# Mutating a minibinder against glutaminase

A lone tryptophan sits in a loop at this site on glutaminase, sharing the surface with nonpolar side chains, a few acids and several arginines. The binder is a helical miniprotein of 69 residues. All structures and binding outcomes described here are computed predictions, not measured results.

Target sequence: MLRQAKGGGGSPAPAKGAHNGTVTDASTTTGLLRAARERLAGSPRERLGEWTQGRRILGIGRTPRIVPVADAWHVGALLIGDDRVFATGEVLRARQDAIRGYTAEAQRARFERASAAFRGGFAEGEVLHLGWTEMDAAAVDRGESTGILSLVNGVPHVAWSATGPPRPLADYLDDMLSLR

Starting binder: MEEGVREFLAYLAKYSPETRRKLEEALREGLEEGDYERFREKMIRYSDDYDREAEHIVSRAFLEARRRR

Predicted starting complex, target first:
């Protein structure tokens, strides 16, 4: 579907309607996130958890728990809040059962985290995020990198995978939001 | 050629044949219904190790398979 003949001069994707007298949101990280939030409005959010140290009383032990601290839309590698953005970490489901009849070592630590989330106030079966990292999108627009967000040749990018190259953030968001 | 679908199938290889069949069925059903979120919810339920890399594999596979339909 290349309907372009030519490339003569003047087939620039951004020069045409993109510069109608305003700086477009497609050119900055904060602008792209704002546009994504508008598309996400009304969609269900998921909660973010954080370990709590618990209260110590005379040095007596406490039961660790994971408590809810924020909520955000889960968009691929990103967790997008109203005016915050995070890189994803682990996704868990809260579960009341501490240990079932399963004895697989590979799953025991995950069950312990799931139980800690239930004790921390997440509902049974609720999806939550742990090990997330908050990122400063405005800092990226000033030329810094934060977490998985960066600029490459002035274009916002996201490191969506540990092994793949970063992608333009605009393209990544379009793909991920199209799934909703 | 479908790198994302190949990667998804390789990701499934670490699970038992029963779990692998459930996850493959979840993908097929999600594609038929156009319901990525339901597919993702089943991946989270059955995979036990769902993190950023798993989310990437799952979402890329769905996007690529959807484009072929």
């Amino acid at each position: 579907m290349l309907r372009q003949a030519k490339g003569g001069g003047g087939s620039p994707a951004p020069a045409k309607g993109a510069h109608n007298g305003t700086v477009t949101d497609a050119s900055t990280t904060t602008g792209l996130l704002r546009a994504a939030r508008e598309r996400l409005a009304g969609s269900p959010r998921e909660r973010l958890g954080e370990w709590t140290q618990g209260r110590r009383i005379l040095g007596i032990g406490r039961t660790p728990r994971i408590v809810p601290v924020a909520d955000a839309w889960h968009v691929g590698a990103l967790l997008i809040g109203d005016d915050r953005v995070f890189a994803t970490g682990e996704v868990l489901r809260a579960r009341q059962d501490a240990i079932r009849g399963y004895t697989a070592e590979a799953q025991r630590a995950r069950f312990e985290r799931a139980s800690a989330a239930f004790r921390g106030g997440f509902a049974e079966g609720e999806v939550l995020h742990l090990g997330w990292t908050e990122m400063d999108a405005a800092a990226v627009d000033r030329g810094e990198s934060t977490g998985i967000l960066s600029l490459v040749n002035g274009v916002p990018h996201v490191a969506w995978s540990a092994t793949g190259p970063p992608r333009p953030l605009a393209d990544y968001l379009d793909d991920m939001l199209s799934l909703r | 050629m479908e790198e994302g679908v190949r990667e998804f199938l390789a990701y499934l290889a670490k699970y038992s044949p029963e779990t692998r069949r459930k996850l493959e069925e979840a993908l097929r059903e999600g594609l038929e219904e156009g319901d990525y979120e339901r597919f993702r919810e089943k991946m989270i339920r059955y995979s036990d190790d769902y993190d950023r890399e798993a989310e990437h594999i799952v979402s890329r596979a769905f996007l690529e398979a959807r484009r072929r339909r």

Each mutant is built from, and compared with, the current lead, meaning the best design so far.

## H56M

Q: Binder H56, in helix 4, rests against target W160 and S161. What does methionine do here?

A: The mutant ranks worse. M56 keeps those neighbors, but the backbone hydrogen bond between binder Y50 and target V91 is lost. The histidine ring may seat the binder better than a flexible chain.

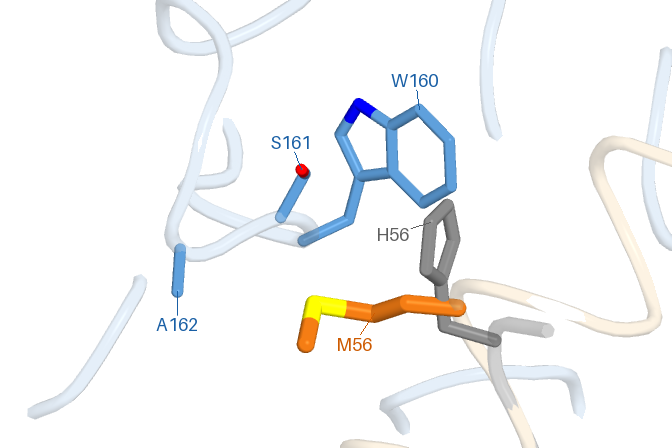
H56M beside target W160, S161 and A162, with the old side chain gray, the new one orange and target residues blue. The close-ups each come from a single predicted structure, whose polar contacts are dashed; the text counts only contacts that most of the models share.

## R60M

Q: Binder R60, in helix 4, makes no lasting contact with the target. How does methionine compare?

A: It is predicted to improve binding, and this mutant becomes the current lead. M60 brushes target R167 and M176, while binder I44 and R52 gain packing. A neutral chain probably suits this spot better than a positive charge near target R167.

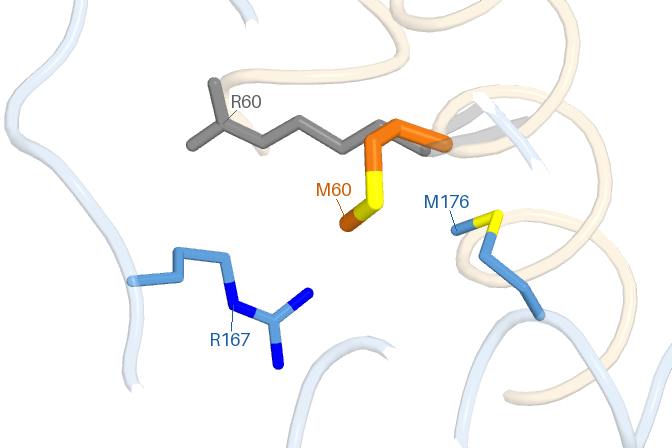
R60M with target R167 and M176.

## E7R

Q: Binder E7, in helix 1, grazes target T163. What follows from reversing its charge?

A: The ranking is essentially unchanged, so the current lead stays. R7 only skims target W160, suggesting a position too peripheral for charge to matter.

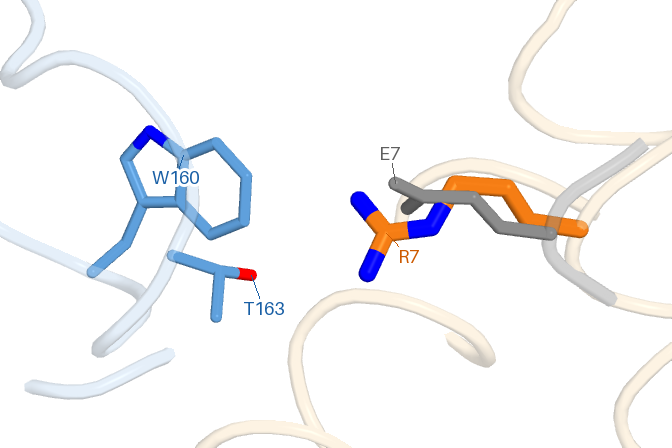
E7R with target W160 and T163.

## L63R

Q: Binder L63, in helix 4, lies against target D175 and L179. How does arginine fare?

A: The calculation strongly disfavors it. R63 forms a salt bridge with target D175, but leaves L179 and comes close to positively charged R167, and the binder shifts. Repulsion and lost nonpolar packing likely outweigh the new ion pair.

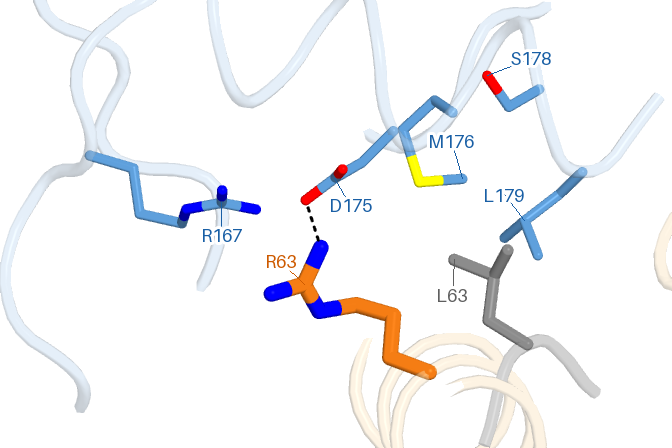
L63R with target R167, D175 and L179.

## I44M

Q: Binder I44, in helix 3, nestles among target V91, L92, R93 and V127. What happens with methionine?

A: This mutant is expected to be a much weaker binder. M44 makes a backbone hydrogen bond to target R93 but keeps its packing only with V127. Branched isoleucine seems to fit these strands better than a linear nonpolar chain.

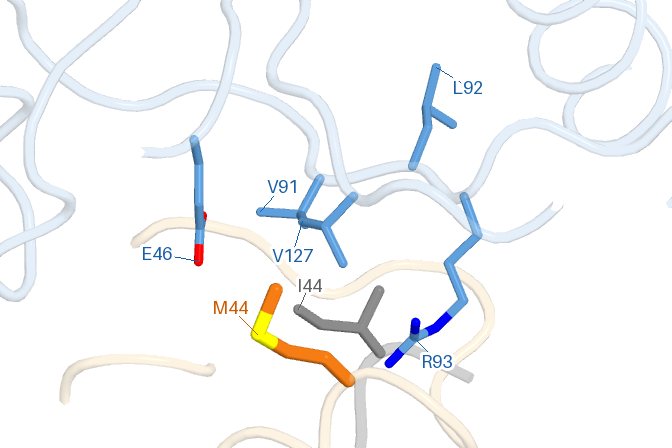
I44M with target V91, L92, R93 and V127.

## R45D

Q: Binder R45, in helix 3, leans on target R93, another arginine. What is the effect of aspartate?

A: The mutant is superior by the score and becomes the current lead, now R60M+R45D. D45 still touches target R93 and forms salt bridges with both R93 and R95. Turning repulsion into attraction is the likely cause.

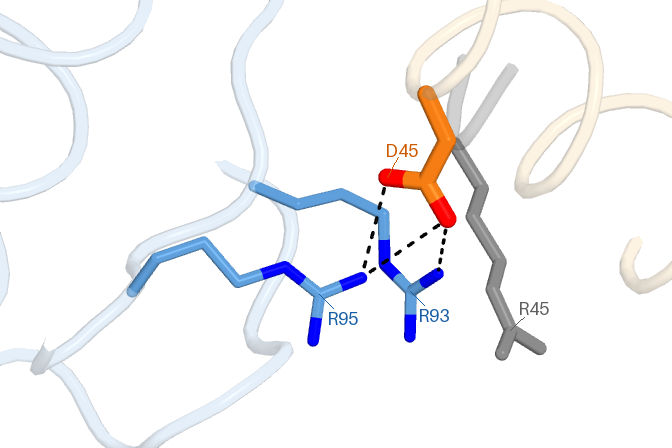
R45D with target R93 and R95.

## Y36H

Q: Binder Y36, in helix 3, contacts target L179. How does a histidine ring compare?

A: It ranks far worse. H36 still meets target L179, though the hydrogen bond from binder E37 to target H74 disappears. A smaller, more polar ring may cover the leucine less well.

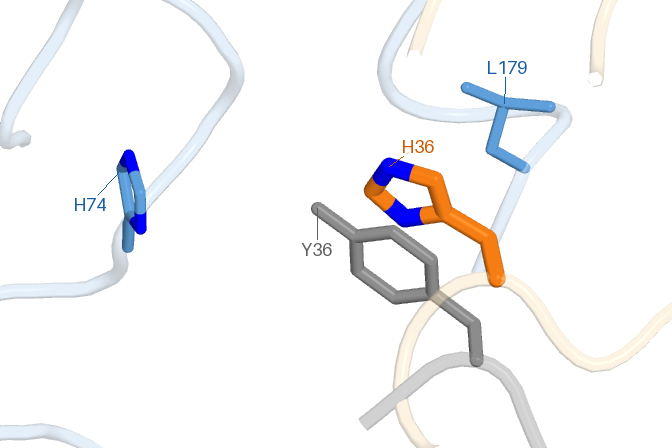
Y36H with target H74 and L179.

## E41L

Q: Binder E41, in helix 3, lies along target R93 and forms a salt bridge with it. What does leucine do?

A: The calculation finds little difference, and E41 stays. L41 keeps the packing without the salt bridge, while binder E55 gains contacts with target H74 and V91. Gains and losses may roughly cancel.

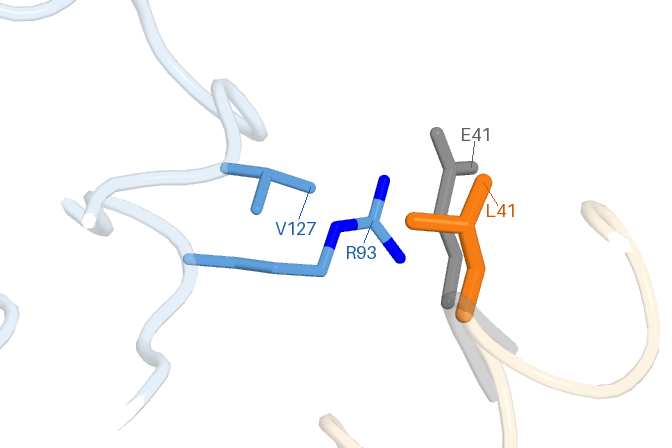
E41L with target R93 and V127.

## E55L

Q: Binder E55, in helix 4, sits against target G76. How does leucine fare there?

A: It is predicted to impair binding greatly. L55 rests on target H74 instead, while binder E37 loses its hydrogen bond to that histidine and binder R40 loses its packing there. The glutamate may help organize this polar cluster.

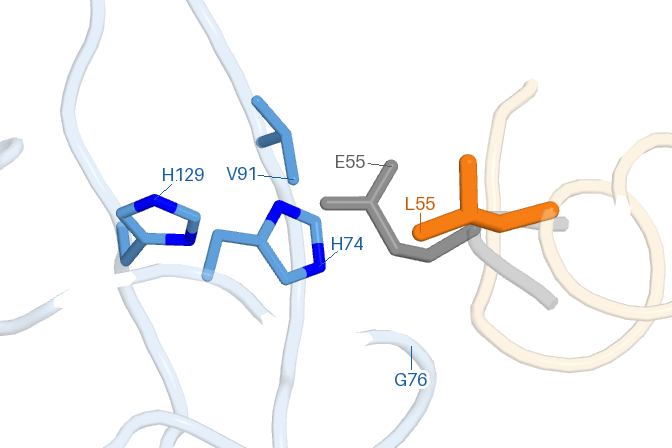
E55L with target H74, G76, V91 and H129.

## E7V

Q: In the current lead, binder E7 in helix 1 lightly touches target W160. What does valine change?

A: The mutant ranks about level and is not carried forward. V7 has no persistent target contact. As with arginine, the result suggests that this position contributes little.

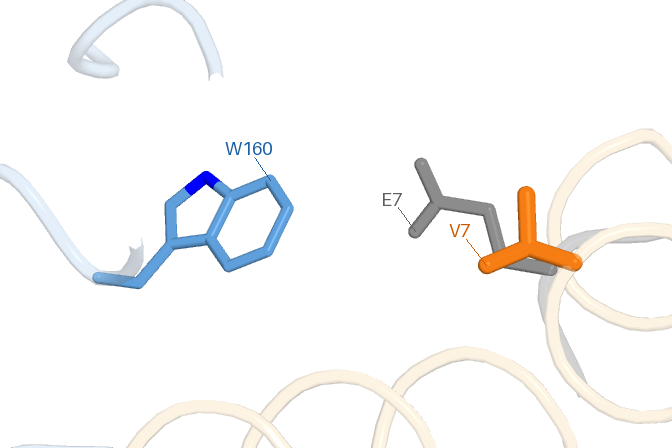
E7V with target W160.

## Y50I

Q: Binder Y50, in the loop between helices 3 and 4, covers target V91 and shares a backbone hydrogen bond with it. What happens with isoleucine?

A: The mutant is far inferior by the score. I50 keeps both interactions, yet the binder moves on the target. The broad aromatic ring may help set its orientation.

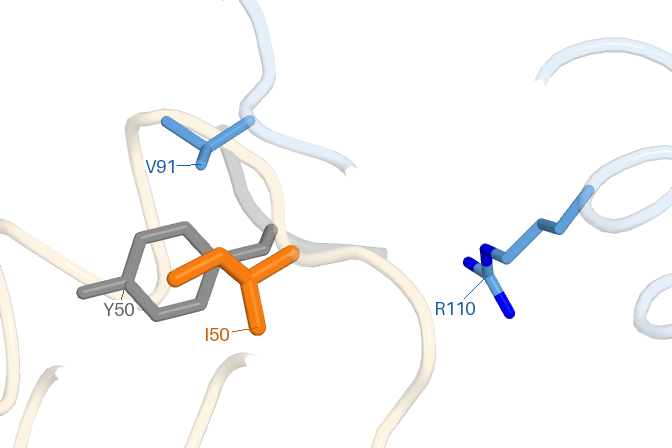
Y50I with target V91 and R110.

## E55R

Q: Binder E55, the helix 4 neighbor of target G76, now becomes arginine. How does this mutant rank?

A: It ranks far worse. R55 hydrogen-bonds to target T88 and the G89 backbone, but binder E41 loses its salt bridge with target R93. Leucine and arginine both remove the carboxylate and both cost binder E37 its bond to target H74, so the acid may support the surrounding contacts.

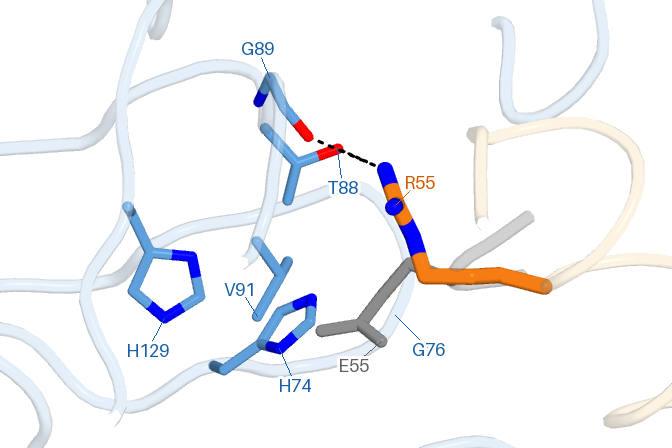
E55R with target H74, G76, T88 and G89.

## F62Q

Q: Binder F62, in helix 4, has only glancing contact with target L179 in the current lead. What does glutamine do?

A: A much weaker binder is expected. Q62 touches target L179 just as lightly, so direct contact does not explain the result. Binder E37 and R40 lose hydrogen bonds to target H74, perhaps because phenylalanine braces the binder's own helices.

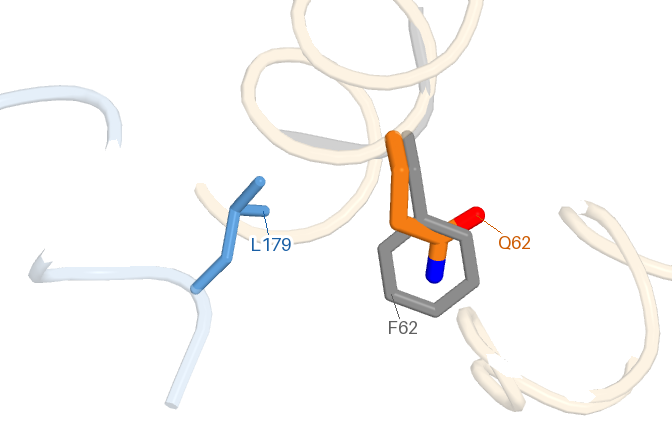
F62Q with target L179.

## D51L

Q: Binder D51, in the loop before helix 4, brushes target G89 and E90. How does leucine compare?

A: The mutation is heavily disfavored by the calculation. L51 has no regular target contact, and binder I44 loses its backbone hydrogen bond to target R110. The aspartate's faint contacts explain little, but it may stabilize the start of the helix, as aspartates often do.

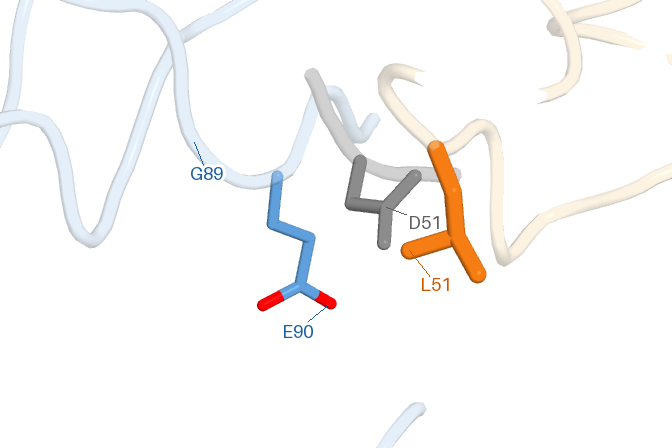
D51L with target G89 and E90.

## R40Y

Q: Binder R40, in helix 3, forms a salt bridge with target E46 and both touches and hydrogen-bonds to target H74. What is the effect of tyrosine?

A: Tyrosine is predicted to impair binding severely. Y40 hydrogen-bonds to both residues and reaches target V91, but the salt bridge is gone and the binder is displaced. Neutral contacts apparently cannot replace the charge pair.

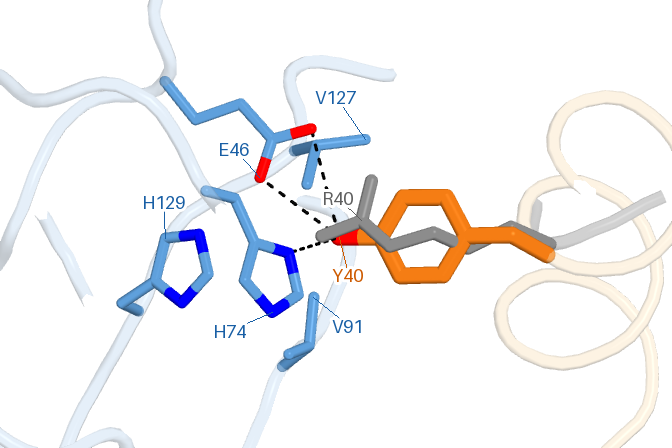
R40Y with target E46, H74 and V91.

## The final design

The best design overall is R60M+R45D. It ranks far better than the start, and its interface is predicted with confidence.

Final binder: MEEGVREFLAYLAKYSPETRRKLEEALREGLEEGDYERFREKMIDYSDDYDREAEHIVSMAFLEARRRR

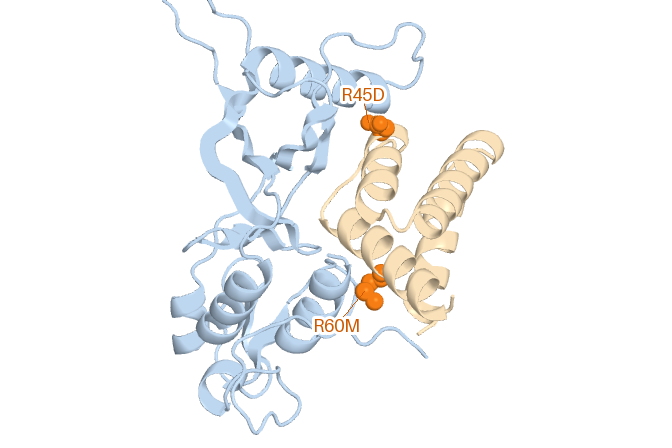
The final complex, with the target pale blue, the binder pale orange and the R60M+R45D side chains as orange spheres.

## What this target wants

The predictions favor a binder that engages through helices 3 and 4 and the loop between them, with charges matched to the target. That means an acid at binder position 45 facing target R93 and R95, arginine at 40 facing target E46, and a neutral chain such as methionine at 60 near target R167 and M176.

They also favor particular nonpolar shapes: branched binder I44 and aromatic Y50 over target V91, and binder Y36 and L63 against target L179. Binder D51, E55 and F62 appear worth keeping despite modest contacts, whereas positions 7 and 41 tolerate the mutations tried.

The calculation argues against placing positive charge near the target's arginines, shrinking the binder's aromatic residues at the interface, or giving up well-fitted packing for a new polar contact.